Mutating a nanobody against a DUF2384 domain-containing protein

The target was a DUF2384 domain-containing protein from Pseudomonadota, possibly just one domain of it. The site lay in the C-terminal half of the sequence, mostly on helices with some loop residues.

Target sequence: MLLMMQFDELGYLRSRVEARCASLGIGEERTDAMLDAGFGTSAKATETRLRIVDEMLMLVTDVFGVGRGADWLRHHGETFGGATPLDLATGGLSGVRRVRDHLRILHDVLAD

Starting nanobody: EVQLVESGGGLVQAGGSLRLSCVASGINFGFDYAAWYRQPPGNERDWVATIRGERLDYADSVKGRFTVSRDNAKNTLYLQMNSLEPEDTATYYCWDFLWEIWGQGTLVTVSS

This is the structural model for those sequences.
Amino acid sequence: MLLMMQFDELGYLRSRVEARCASLGIGEERTDAMLDAGFGTSAKATETRLRIVDEMLMLVTDVFGVGRGADWLRHHGETFGGATPLDLATGGLSGVRRVRDHLRILHDVLAD
Amino acid sequence: EVQLVESGGGLVQAGGSLRLSCVASGINFGFDYAAWYRQPPGNERDWVATIRGERLDYADSVKGRFTVSRDNAKNTLYLQMNSLEPEDTATYYCWDFLWEIWGQGTLVTVSS
Repeated sequence: MLLMMQFDELGYLRSRVEARCASLGIGEERTDAMLDAGFGTSAKATETRLRIVDEMLMLVTDVFGVGRGADWLRHHGETFGGATPLDLATGGLSGVRRVRDHLRILHDVLAD
Repeated sequence: EVQLVESGGGLVQAGGSLRLSCVASGINFGFDYAAWYRQPPGNERDWVATIRGERLDYADSVKGRFTVSRDNAKNTLYLQMNSLEPEDTATYYCWDFLWEIWGQGTLVTVSS
């Protein structure tokens, strides 16, 4: 019976993503679009997308802080061909991976 | 929208000094990782100096004559240029590595 009390990691992770999105001013519709793996998508693919979105949001906060991170997500820079990071992250798994990978580079440069 | 605006350029005699400013418009701009570039007439854009956190780096041609600094309370990046030479004649640009945006440039002309 002790196993029935185990922490639901995916439920916790989704709640964290939703809270971070709210703090960055990202509405529920756009949050759902970031996490929506589409109809018929496997549980593993849904989990993969959730983990990448969680990491991306953590990196936004680590590199920029909450206020500047919210502004950066909506900025039209040269890196993404004039698209905003938020638009890419809501457009599909490949888009959120591009944003997360870019943020990893920035994080590493600033930590150095 | 985040923008960078350079100022302080003009005509100066060789041996003179100028201070260039790059003012950011937008919320909580920090110049945490930024640079100055210059474009001599008819030539490509050349790197001049970089600020990254507390680290300052300079092109060999300007070391000891130019100093980069910032004032985050004024949302401004500076380039102090001393002992100017005719070869310093160029349009000077600021660049921010985190936001990946350029300023419009300010022209510096150094006469013999």

Nothing was tested at the bench, so all structures and binding effects here are computed. Positions are counted sequentially along each chain, without an antibody numbering scheme. Each round made one mutation in the working design, meaning the best so far. This began as the starting nanobody, which had no reliable modelled pose on the target.

Round 1 changed E to N at position 100, in CDR3, and predicted affinity decreased. The mutation removed a negative charge and shortened the side chain, but neither version docked convincingly, so no contact could be blamed.

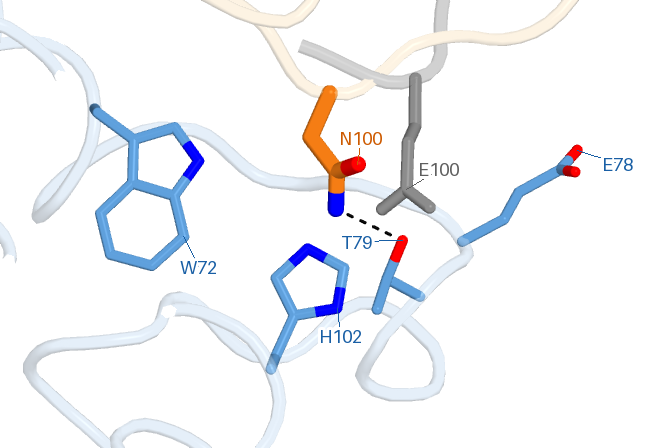
E to N at position 100, with the old side chain gray, the new one orange and target W72, E78, T79 and H102 blue. Here and below, any dashes link polar atoms that lie close in one sampled model; the text goes by what most predictions agree on, which may be fewer bonds.

Round 2 tried L to Y at position 98, also in CDR3, which underperformed in silico. An aromatic ring replaced a branched aliphatic group, and the pose remained uncertain.

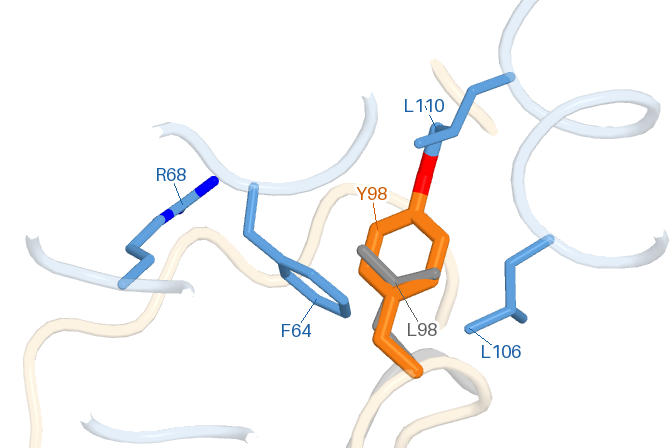
L to Y at position 98, with target F64, R68, L106 and L110.

In round 3, E to R at position 100 was predicted to be harmful. Reversing the charge left the nanobody without a dependable placement.

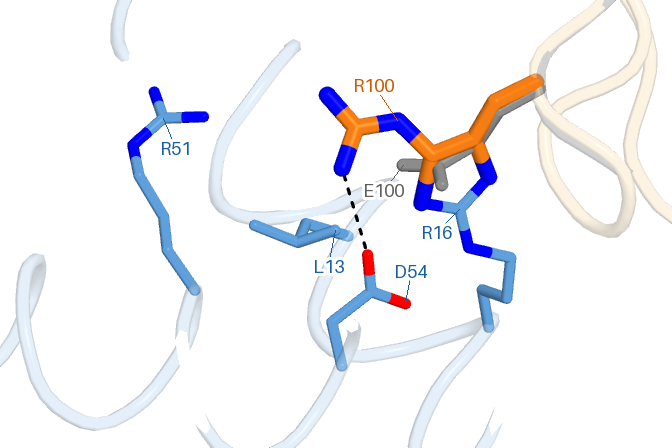
E to R at position 100, the old binder overlaid on the new pose, with target L13, R16, R51 and D54.

Round 4 made Y to T at position 33, in CDR1, and the modelled interface deteriorated. Swapping the ring for a small polar side chain gave no trustworthy contacts to interpret.

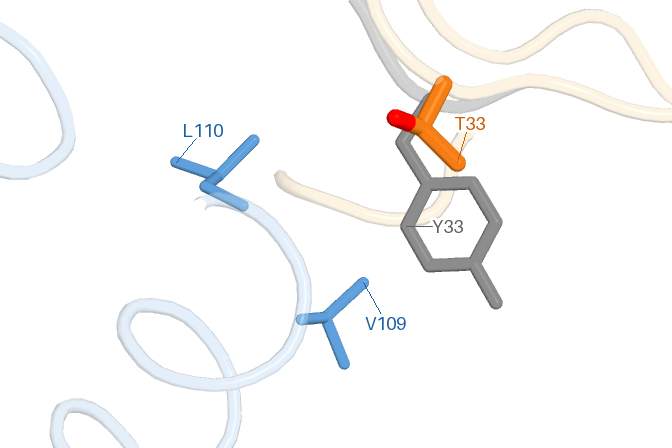
Y to T at position 33, with target V109 and L110.

With L to V at position 98 in round 5, predicted affinity decreased. Valine kept the hydrophobic character with less reach, and the docking stayed unresolved.

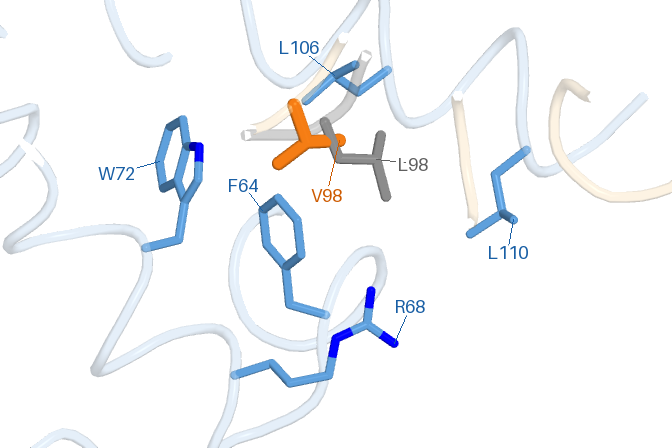
L to V at position 98, with target F64, R68, W72, L106 and L110.

Round 6, R to Q at position 52 in CDR2, underperformed in silico. It removed a positive charge, though without a settled pose the cause was unclear.

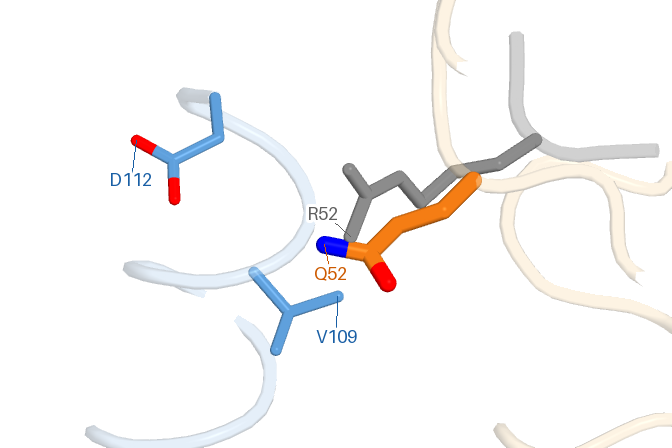
R to Q at position 52, with target V109 and D112.

Round 7 introduced Y to N at position 33, which was predicted to be harmful. Like threonine, this short polar residue yielded no credible pose, and the starting sequence remained the working design.

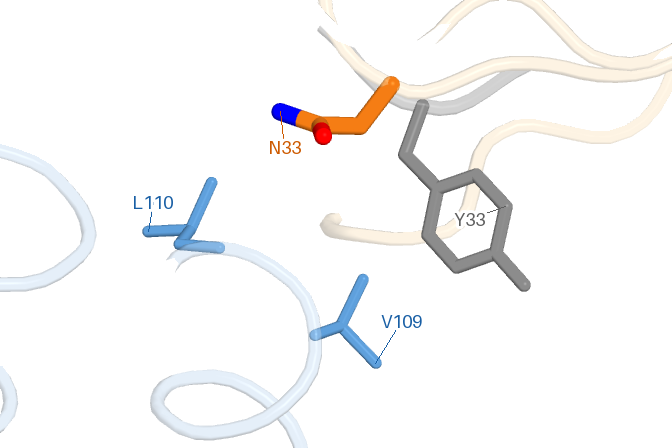
Y to N at position 33, with target V109 and L110.

Round 8 introduced Y to K at position 33, and predicted affinity increased sharply. The nanobody now had a well-defined pose, in which K33 hydrogen-bonded to the backbone of target V109 and packed against that residue. Lysine carries a hydrogen-bond donor on a long, flexible hydrocarbon stem, so it could plausibly do both jobs where threonine and asparagine were too short and tyrosine too rigid. K33 entered the working design.

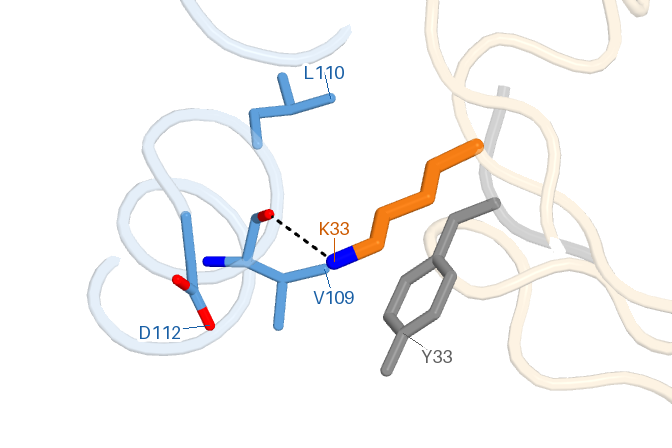
Y to K at position 33, with target V109, L110 and D112.

In round 9, F to E at position 29 in CDR1 made the modelled interface deteriorate badly. F29 had hydrogen-bonded to target R68 through its backbone, whereas the variant could not be placed reliably. An acid near arginine sounds attractive, but the loop may have needed a hydrophobic residue here to hold its shape.

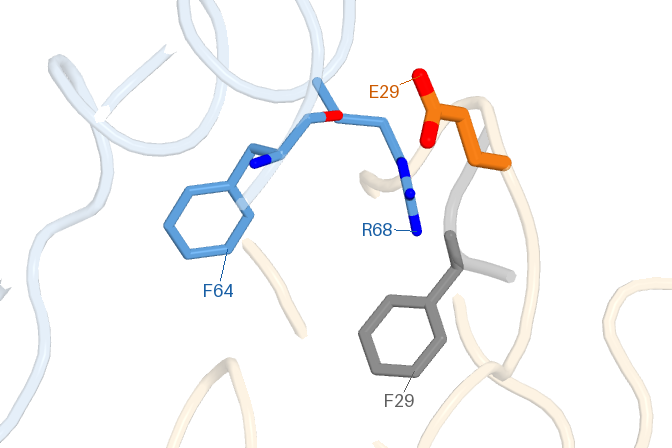
F to E at position 29, the variant overlaid on the earlier pose, with target F64 and R68.

Round 10 tested L to F at position 98, which greatly underperformed in silico. L98 had nestled against target V63, F64 and L110, and phenylalanine left the pose in doubt. That hydrophobic patch probably suited leucine's shape better than a larger, flat ring.

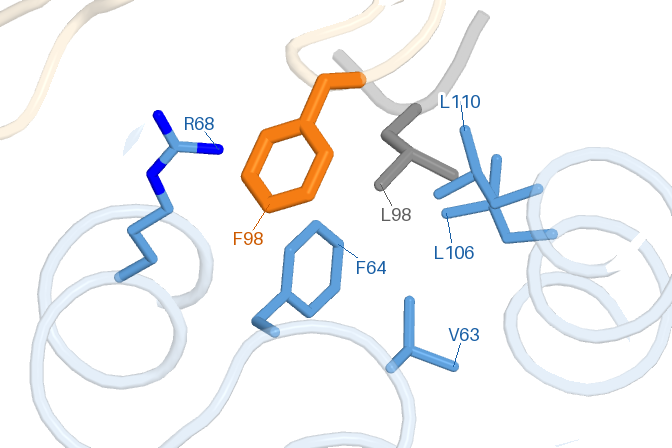
L to F at position 98, with target V63, F64, R68, L106 and L110.

For round 11, N to D at position 28 in CDR1 was predicted to be very harmful. N28 had packed against target R68 and hydrogen-bonded to it through the nanobody backbone. Aspartate is almost the same size and could in principle pair with arginine, yet the docking became unreliable, which the contacts did not explain.

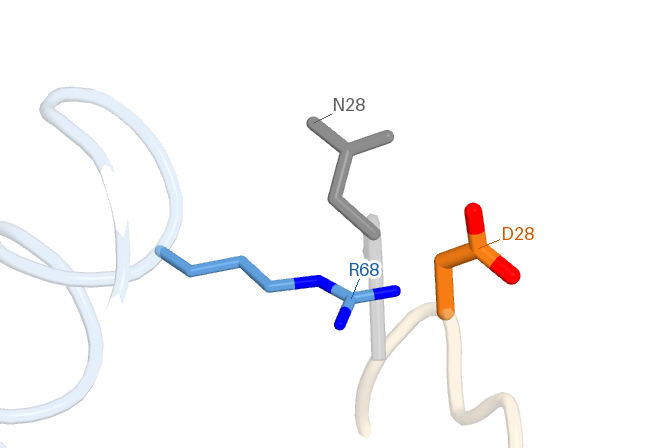
N to D at position 28, with target R68.

Round 12 put in N to W at position 28, and predicted affinity decreased steeply. The contacts with target R68 gave way to an uncertain pose, perhaps because the bulky indole did not fit the loop.

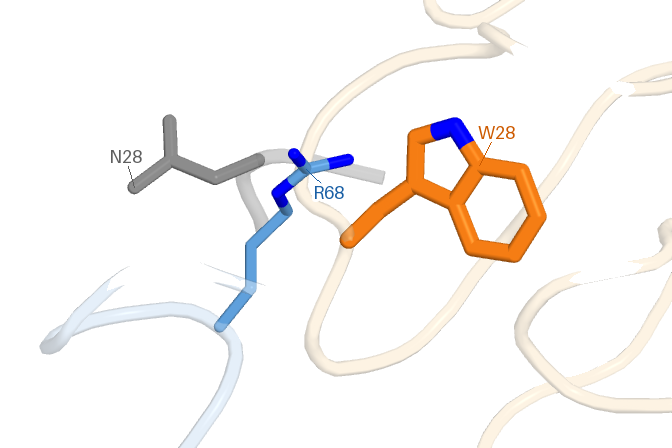
N to W at position 28, the variant overlaid on the earlier pose, with target R68.

With N to Y at position 28 in round 13, the modelled interface deteriorated severely, and again no clear pose remained. Taken with aspartate and tryptophan, this suggested that both the small size and the neutral amide of asparagine mattered beside target R68.

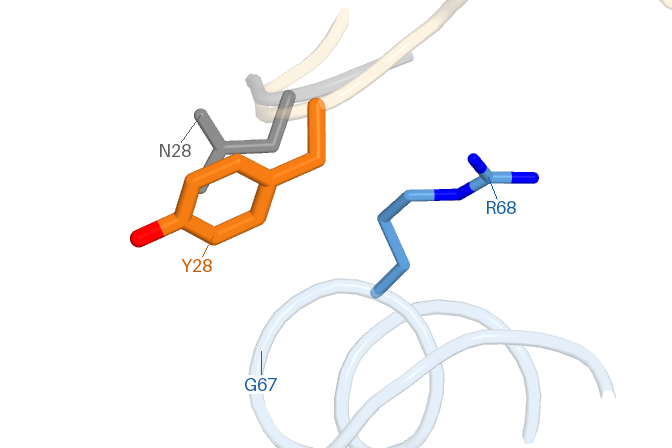
N to Y at position 28, with target G67 and R68.

Round 14, E to D at position 100, underperformed by a wide margin in silico. E100 had hydrogen-bonded to target T79 and H102, while the variant had no dependable pose. Aspartate kept the charge but was a carbon shorter, so reach probably mattered. The earlier asparagine was also short, and arginine lacked the carboxylate to accept such bonds.

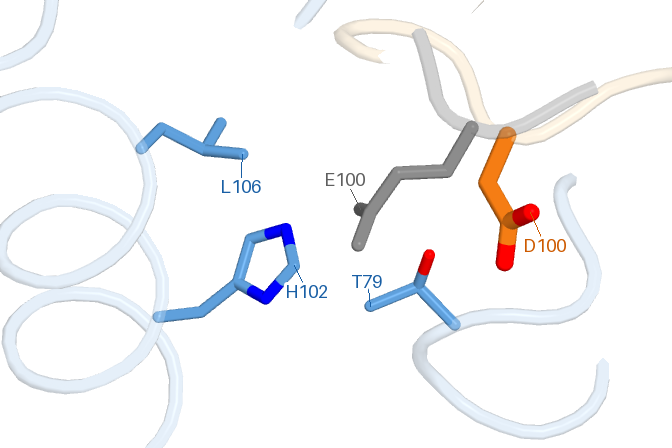
E to D at position 100, with target T79, H102 and L106.

Round 15 revisited L to Y at position 98, now alongside K33, and predicted affinity decreased greatly. Leucine's packing on target V63, F64 and L110 was replaced by uncertain docking. With both rings and the smaller valine faring worse, the patch appeared to select for shape as well as hydrophobicity.

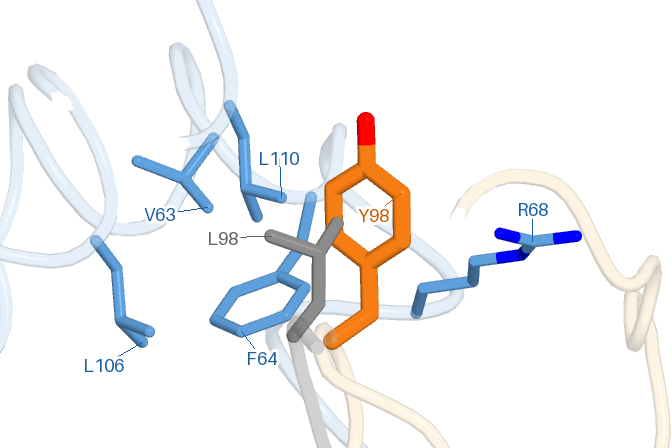
L to Y at position 98, with target V63, F64, R68, L106 and L110.

In round 16, F to Y at position 97 in CDR3 was predicted to be harmless, with essentially no change. Either ring packed against target V109, and the added hydroxyl found no hydrogen-bond partner on the target. The working design kept F97.

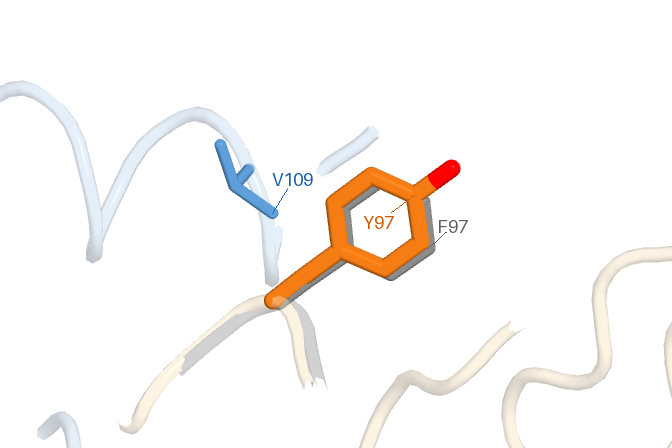
F to Y at position 97, with target V109.

Round 17 changed F to I at position 29, and the modelled interface improved greatly. The backbone hydrogen bond from position 29 to target R68 disappeared, and I29 only grazed that residue, but neighbouring N28 gained a hydrogen bond to it. The benefit therefore looked indirect: isoleucine, hydrophobic unlike glutamate and more compact than phenylalanine, may have let the loop present N28 better. I29 joined K33 in the working design.

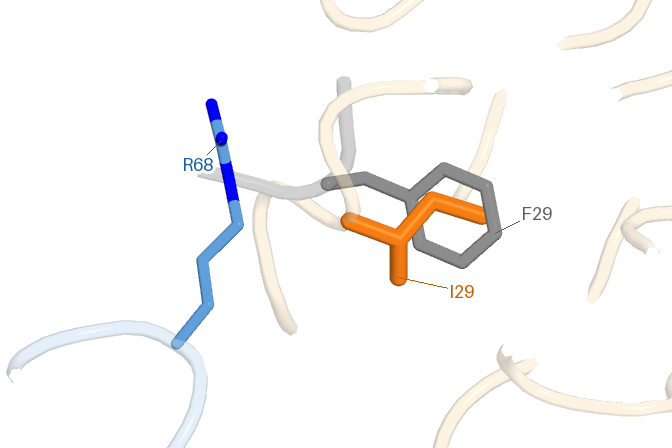
F to I at position 29, with target R68.

Round 18 changed G to R at position 53, in CDR2, and the variant outperformed the working design in silico. Glycine had made no lasting contact, whereas R53 packed against target L110. No salt bridge appeared, so the gain may have come from arginine's long side chain covering hydrophobic surface. R53 was carried forward.

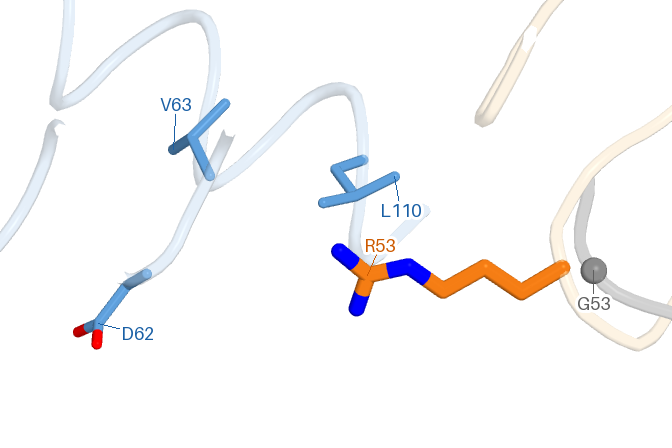
G to R at position 53, with target D62, V63 and L110.

Round 19 changed W to F at position 99, in CDR3, and predicted affinity decreased. W99 had lain against target F64, D71, W72 and H75, and the smaller ring kept all but D71. Nanobody D32 gained a salt bridge with target R68, which apparently did not make up for losing the broad indole surface. W99 stayed.

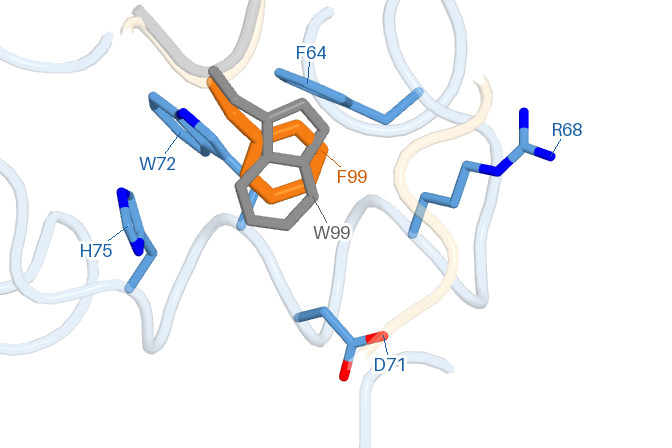
W to F at position 99, with target F64, R68, D71, W72 and H75.

The best design overall came from round 18, combining Y to K at position 33, F to I at position 29 and G to R at position 53. It far outperformed the start in silico, with a confidently modelled interface.

Final nanobody: EVQLVESGGGLVQAGGSLRLSCVASGINIGFDKAAWYRQPPGNERDWVATIRRERLDYADSVKGRFTVSRDNAKNTLYLQMNSLEPEDTATYYCWDFLWEIWGQGTLVTVSS

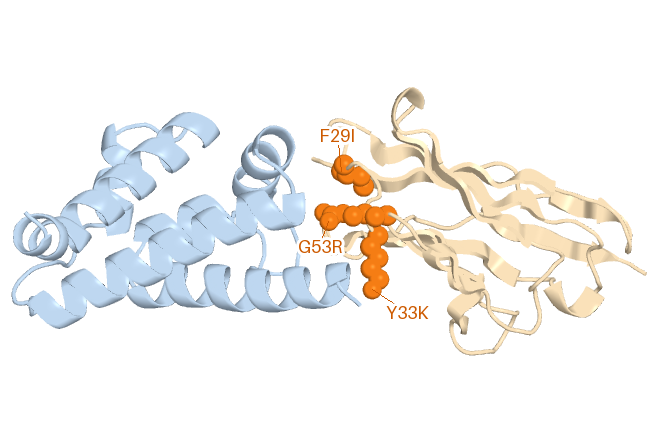
The whole final complex, with the target pale blue, the nanobody pale orange and the side chains that differ from the start as orange spheres.

For this target, the predictions favored a closely fitted hydrophobic CDR3: leucine at 98 against target V63, F64 and L110, tryptophan at 99 against F64, D71, W72 and H75, and phenylalanine or tyrosine at 97 against V109. Beside these, glutamate at 100 hydrogen-bonded to target T79 and H102 and packed on H102 and L106.

At the target's C-terminal end, they favored long, basic side chains. Nanobody K33 bonded to the backbone of target V109 and D112 while packing on V109 and L110, R52 bonded to the D112 backbone, and R53 covered L110. Target R68 was best served by asparagine at 28, with isoleucine next door at 29. Nanobody E1, V2 and I27 also touched target H76, H75 and D71 respectively, but were never varied.

The predictions argued against aspartate or large rings at 28, glutamate at 29, short polar residues at 33, glutamine at 52, rings or valine at 98, a smaller ring at 99, and a shorter or positive side chain at 100. They favored exact length and shape, since even conservative swaps could unsettle the modelled pose.